# A minibinder on a DUF1572 protein: side chains at the interface

## How the starting design sits

The starting design is an 87-residue minibinder with four helices, set against a DUF1572 domain-containing protein from Bacteroidota.

Target sequence: MGKANEKVQDLNTIALLTFHVNYYLKGILNVFEGGELEIKDKFSFDMPEIKSEMDWLDLVNDFIHNSERFIDQVEKMDEKDLAQQFVKEEYGSYLRNIEAQIEHSYYHLGQISLIKKLIMQKH

Starting binder: TIAELRDFVIDLIESDEPLTPEELEEMMHKIKEMMKRFRGEPFSPKNIEELREDLKLVAYYLFEGIFDNVSEEDREKFERYLAKILQ

This is the structural model for those sequences.
């Protein structure tokens, strides 16, 4: 928890980046499950304050759970499912949005990794 | 391609080499520039199985990165949880 909330330079915290990735993950999952795409970029970093180890563990558990759901849903999809329109034409296919989520996850994984190295090297 | 970003990030994670602040900033910039170049490009899996493999791979490394930031006690709990998931 302490390292996850540690601010290094002007970089986002590891906790904030975890929230950010999970925010978009929940948005795409809601669509997979029949809902609307209800997320907005301006709220993607609007994380409630993490005041305790329990708050941090709740975020991590939520992210793990959503990652499992995402993987499970994609495993059930075939090529026809992946070709379906995601919400509306301008958003492209399910495949494109799944690819974008993976791409987004690798990008922020890189940021998390570098921040972790900075934190570990400060002493 | 996204494969270039993936490979760069995984190599970064698995490297034990310390980085200067300047090197870290350069790597942050490089990751951001790779993302900009690859935005809008299709992910290059040849089939559904390759897509599934990349999902598991990115999830694995994200869990590893996140878990290193929990207490040692809680890390053991999450590692047992992950072992159950990966069975």

Binder helices 1 and 2 lie along the target's C-terminal helix, from E103 to L118. Helix 3 runs between that helix and the target helix carrying F63, while helix 4 covers target L57, V60 and I64. All structures and binding outcomes here come from computation, and none has been measured.

Mutations always refer to the binder. Each mutant is built on, and compared with, the current lead, which is the starting design until a mutant replaces it.

## Helix 3 and the target's C-terminal helix

D54->T/I66->Q is predicted to diminish binding greatly. In the lead, D54 hydrogen-bonds to target Y106, and I66 nestles among target T18, W56, V60 and F63. The mutant has no reliable pose. A polar amide plausibly suits that largely hydrophobic pocket badly, though the loss of D54 may also contribute.

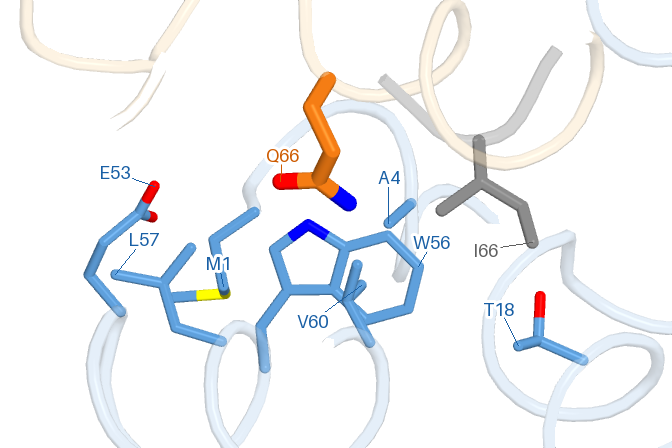
I66->Q, with the mutant laid onto the lead's pose near target T18, W56 and V60; old side chains are gray, new ones orange and target residues blue. These views use one predicted model apiece and draw its polar contacts as dashes; the text follows the consensus of the predictions, so the two can differ.

With L12->V/M35->R, computed binding hardly changes, and the lead stays. Valine keeps the contact with target L114 and the backbone hydrogen bond to K117, losing side-chain packing on K117. Arginine lies against target E103 and Y107 as methionine does, probably using its long aliphatic stem.

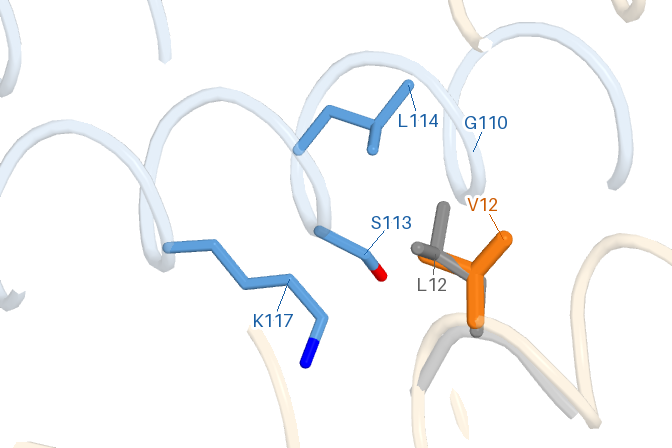
L12->V beside target G110, S113, L114 and K117.

I13->F/Y61->R is a poorer predicted binder. Both positions still touch target L109, and phenylalanine also reaches S113, but binder F63 loses target F63 and S67. Added bulk or charge beside L109 may unsettle helix 3.

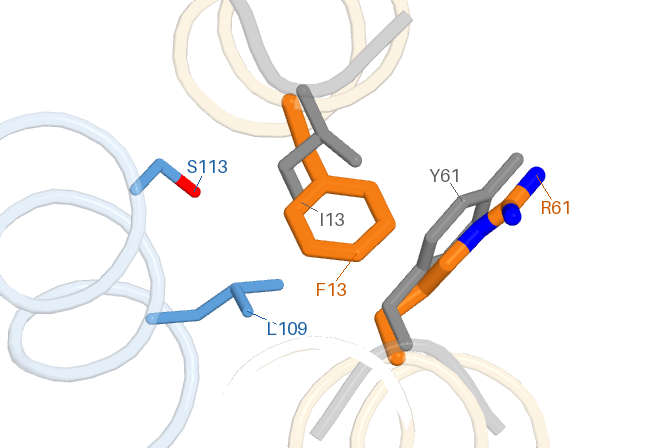
I13->F and Y61->R around target L109 and S113.

## Helices 1 and 2 and the outer positions

Predicted binding is weaker for L24->G/M35->L, which cannot be placed with confidence. The lead's L24 covers target L114, K117 and L118, and its M35 covers E103 and Y107. Glycine removes a hydrophobic side chain and tends to destabilize helices, so it is a likely cause, although its effect is not isolated.

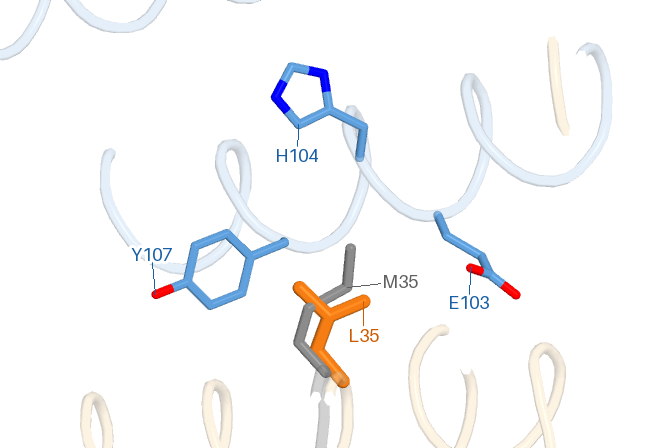
M35->L near target E103, H104 and Y107.

For R6->M/S71->T, computed binding goes down sharply. R6 rests against target Y106 in the lead, whereas S71 only grazes target E53. Arginine can pair favorably with an aromatic ring, but with no dependable pose for the mutant, the cause remains open.

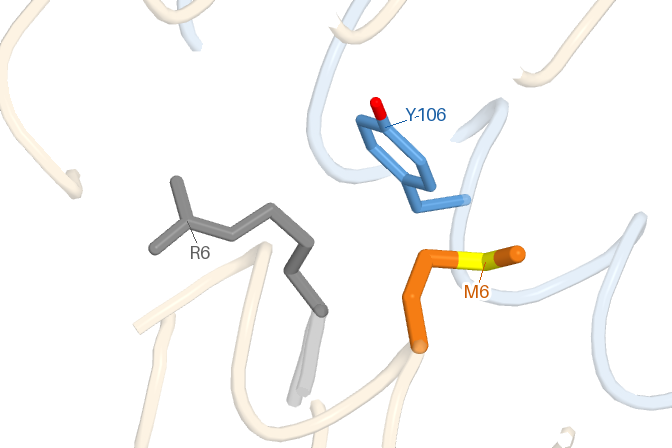
R6->M next to target Y106.

I13->L/K32->N/F63->Y is predicted to diminish binding, and its pose is uncertain. In the lead, I13 touches target L109, K32 brushes Y107, and binder F63 sits against target F63, I64 and S67. A tyrosine hydroxyl may be hard to accommodate there, and asparagine is a weak helix former.

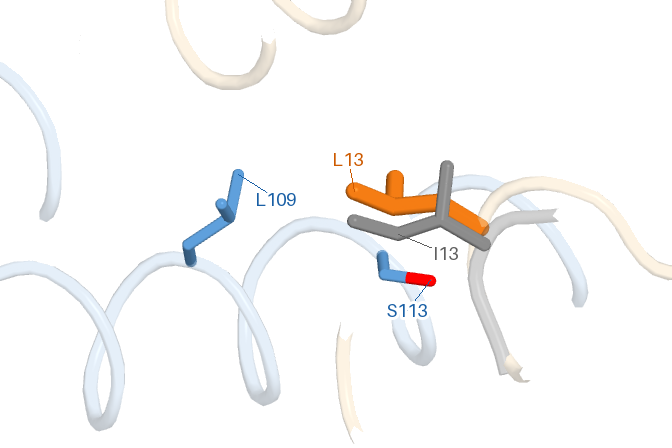
I13->L near target L109 and S113.

V70->A/Y81->F leaves predicted binding about level and is not kept. Alanine gives up valine's faint contacts with target E53, W56 and L57. Phenylalanine keeps target I64 and adds S67 and E68, suggesting that the hydroxyl at position 81 is dispensable.

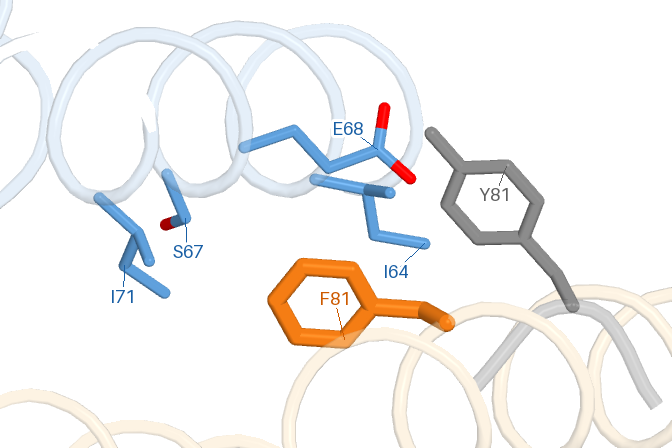
Y81->F by target I64, S67, E68 and I71, with the old binder laid onto the new pose.

M35->W/K77->R is a far better predicted binder and becomes the current lead. Tryptophan retains target E103 and Y107 and extends to H104, offering a broad, flat surface to a patch with aromatic side chains. R77 only skims target N61, where lysine has no consistent contact. The contacts point to tryptophan, but neither mutation is tested alone.

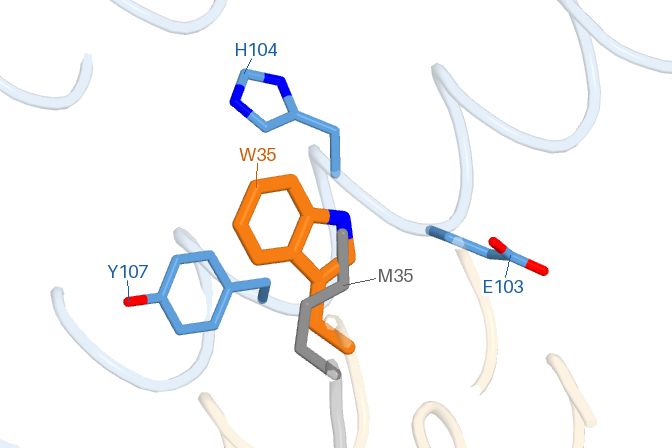
M35->W against target E103, H104 and Y107.

## The surfaces around target F63 and Y106

With L62->A/I66->V, computed binding goes down. Alanine still touches target F63 but no longer reaches L109. Valine leaves the pocket of target T18, W56, V60 and F63 and meets L109 and I112 instead. Both replacements are nonpolar yet smaller, which suggests that this region needs filling as well as hydrophobicity.

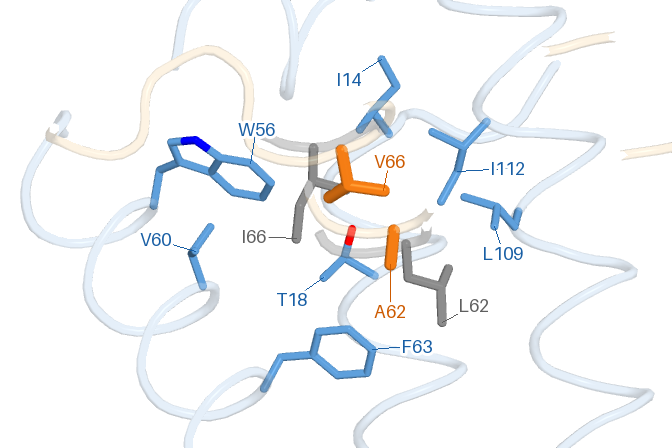
I66->V and L62->A among target T18, W56, V60, F63, L109 and I112.

L12->M/K32->L makes no clear difference to predicted binding, so the lead is unchanged. Methionine keeps target L114 and the backbone bond to K117, trading side-chain contact with K117 for G110. Leucine lies on target Y107 just as lysine does. Both positions appear tolerant.

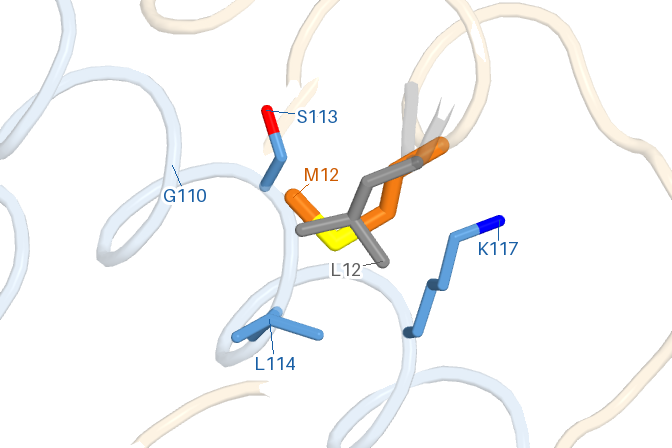
L12->M beside target G110, S113, L114 and K117.

Predicted binding is much weaker with R6->A/I66->N. Alanine still meets target Y106, but asparagine abandons isoleucine's packing and merely brushes target W56 and K116. Farther off, binder R52 loses its hydrogen bonds to the backbone of target E75 and M77. As with glutamine, an amide at 66 seems mismatched to the pocket, though removing R6 may add to the loss.

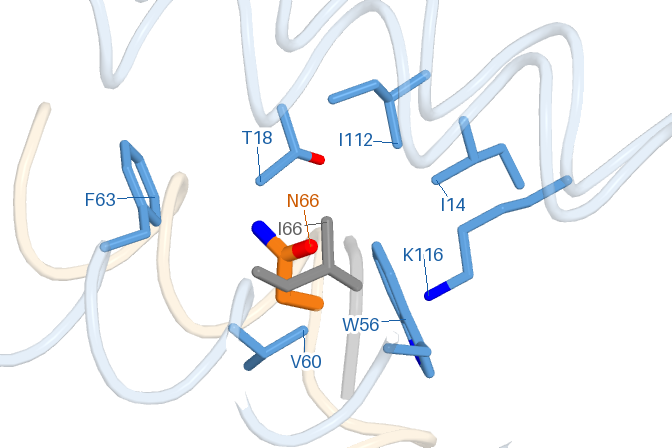
I66->N near target T18, W56, V60, F63 and K116.

L5->Y/R39->K/Y81->V is a far poorer predicted binder. Tyrosine keeps target Y106, adds Y107 and hydrogen-bonds to the backbone of both. Lysine loses a marginal contact with target E103, while valine packs on I64 in place of a faint touch on E68. Binder W35 loses target E103, perhaps through crowding by Y5, but the contacts do not readily explain so large a drop.

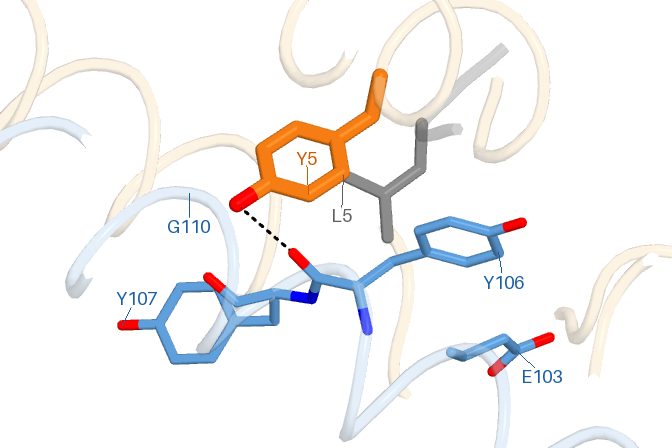
L5->Y near target E103, Y106, Y107 and G110.

R6->I/V9->F is predicted to diminish binding severely, and no trustworthy pose emerges. The lead's V9 fits against target L109 and G110. A target glycine lets helices approach closely, which probably leaves little room for a phenyl ring. R6 and its contact with target Y106 are again altered too, so the cause is ambiguous.

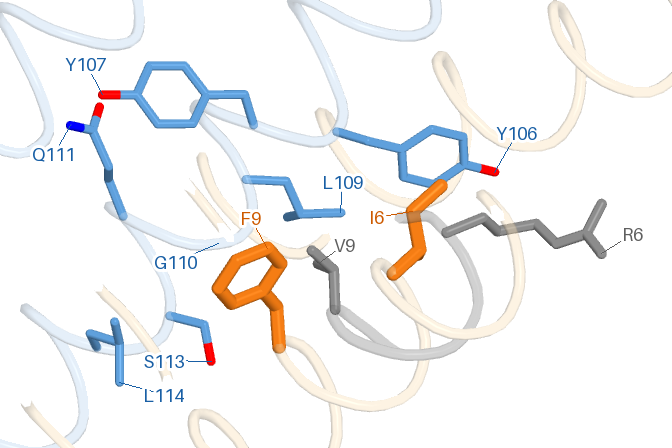
V9->F and R6->I, with the mutant laid onto the lead's pose along target Y106, L109 and G110.

## Along helix 3

Computed binding goes up with F38->L/A59->I/N69->L, and all three mutations enter the current lead. Each turns a glancing contact into closer packing. L38 meets target E103, and I59 reaches target S67 and I71. L69 settles against target K3, A4 and I14, with backbone hydrogen bonds to M1 and W56. Binder R77 also gains a hydrogen bond to target N61, while R52 loses a salt bridge to E75. Better filling by aliphatic side chains is a reasonable explanation, with the credit shared.

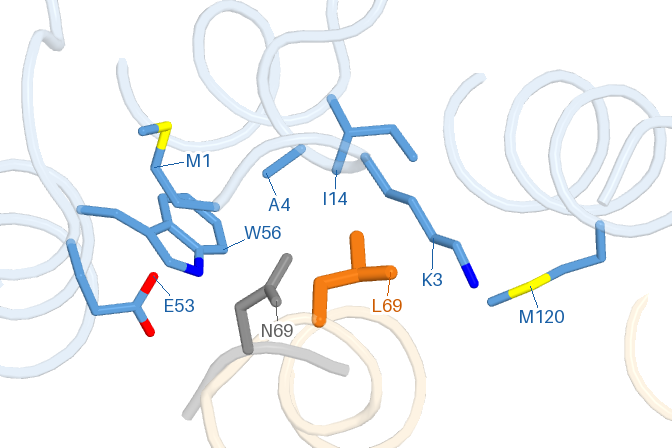
N69->L among target M1, K3, A4, I14 and W56.

L12->M/L62->G is a poorer predicted binder. Methionine again adds target G110. Glycine loses target F63 and scarcely reaches L109, and neighboring binder Y61 loses L109 too. Since M12 appeared in a neutral mutant earlier, the missing leucine at 62 is the likelier cause, consistent with the alanine mutant.

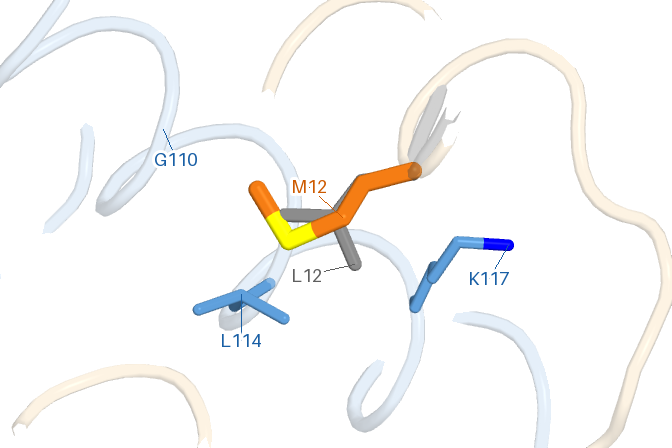
L12->M beside target G110, L114 and K117.

F63->L/G65->Y/F67->E is predicted to diminish binding. Tyrosine keeps glycine's backbone bond to target K116 and adds packing on I112, S113 and K116. However, leucine holds only target F63, losing I64 and S67, and glutamate gives up V60 and I64. Removing both rings from this hydrophobic face probably outweighs anything tyrosine adds.

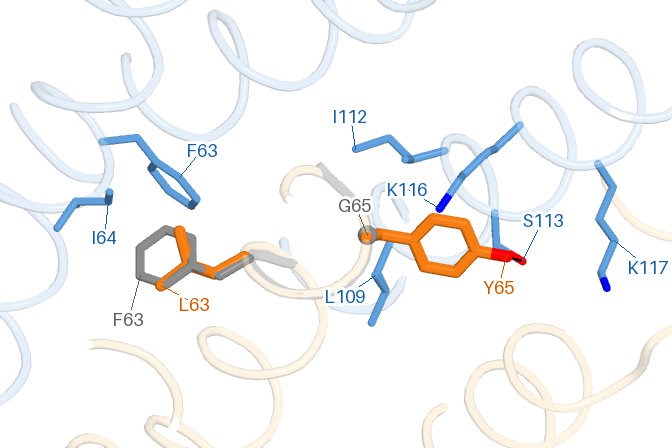
G65->Y and F63->L near target F63, I64, I112, S113 and K116.

With F63->D/V70->E, predicted binding is weaker. Aspartate hardly meets target F63 and I64, and glutamate loses valine's packing on target W56 and L57. Both bring negative charge to nonpolar surfaces, and target E53 nearby may further disfavor E70.

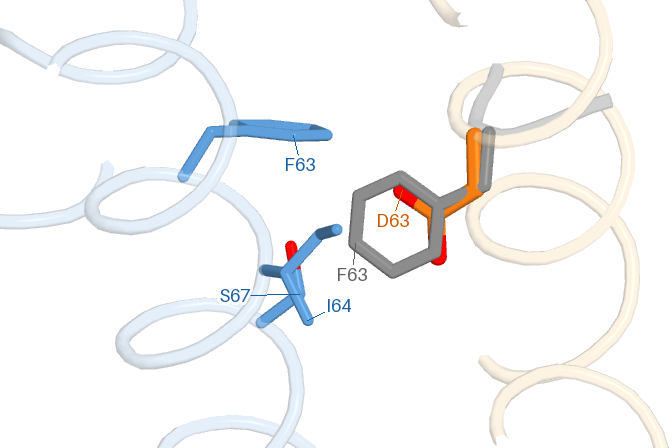
F63->D opposite target F63, I64 and S67.

L51->T/G65->D is predicted to boost binding, and both mutations join the current lead. Threonine keeps target L95 and exchanges packing on L82 and I98 for a hydrogen bond to E99. Aspartate, replacing a lone backbone bond, packs on target I112, S113 and K116, hydrogen-bonds to S113 and forms a salt bridge with K116. Each new side chain finds a polar partner, which may explain the gain even though the L69 and R77 bonds to target M1 and N61 disappear.

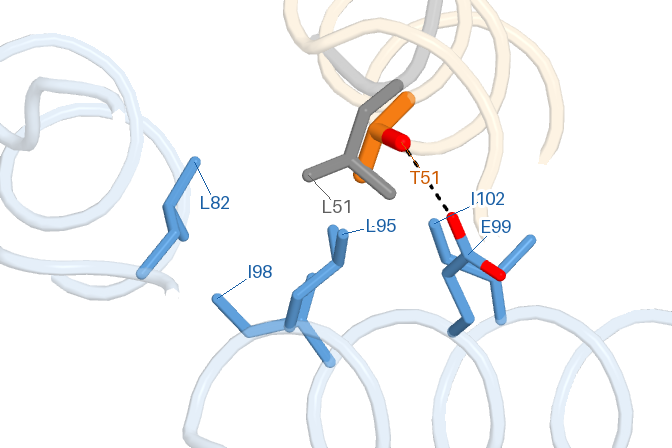
L51->T among target L82, L95, I98, E99 and I102.

For R52->K/S71->P, computed binding goes down. Lysine retains the hydrogen bonds to the backbone of target E75 and M77 and adds packing on V74, but lacks arginine's salt bridge to E75. Binder K56 picks up such a bridge, so charge pairing alone explains little. Proline packs on target E53 and L57, yet neighboring V70 shifts from target W56 to V60, perhaps because the loop is strained.

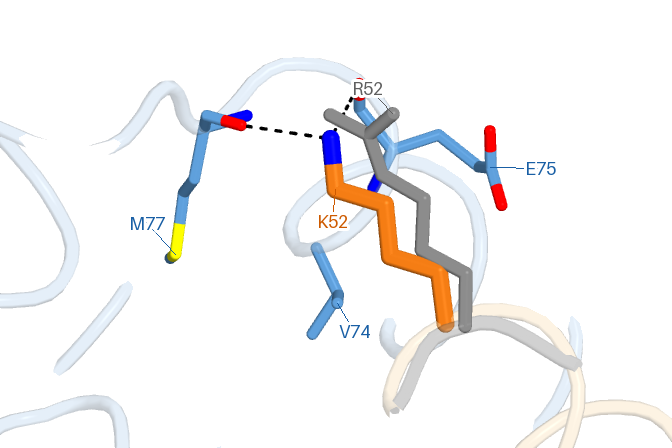
R52->K beside target V74, E75 and M77.

## The interface as a whole

The best design overall carries M35->W/F38->L/L51->T/A59->I/G65->D/N69->L/K77->R. It is a far better predicted binder than the starting design, with a confidently modelled interface.

Best binder: TIAELRDFVIDLIESDEPLTPEELEEMMHKIKEMWKRLRGEPFSPKNIEETREDLKLVIYYLFEDIFDLVSEEDRERFERYLAKILQ

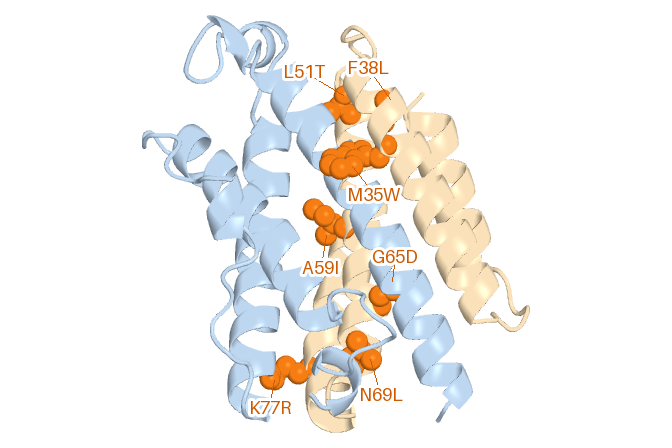
The whole final complex, with the target pale blue, the binder pale orange and side chains that differ from the start as orange spheres.

Because mutations come in groups, preferences at single positions are inferences. The predictions favor a well-filled hydrophobic center on binder helix 3: leucine at 62 against target F63 and L109, isoleucine at 66 by target W56 and V60, and phenylalanines at 63 and 67 over target I64. Aliphatic side chains at 59 and 69 extend this surface.

Along the target's C-terminal helix, they favor tryptophan at binder 35 over target H104 and Y107, leucine at 38 by E103, leucine at 24 on L114, and a compact residue at 9 opposite G110. Binder R6 on target Y106 is worth keeping, since every mutant replacing it is a far poorer predicted binder. Positions 12 and 32 allow some variety.

Polar groups are favored where they have partners: binder D65 with target S113 and K116, T51 with E99, and R52 with E75. The predictions argue against shrinking binder 24, 62 or 66, putting amides at 66 or acids at 63, 67 and 70, and adding bulky rings at 5 and 9.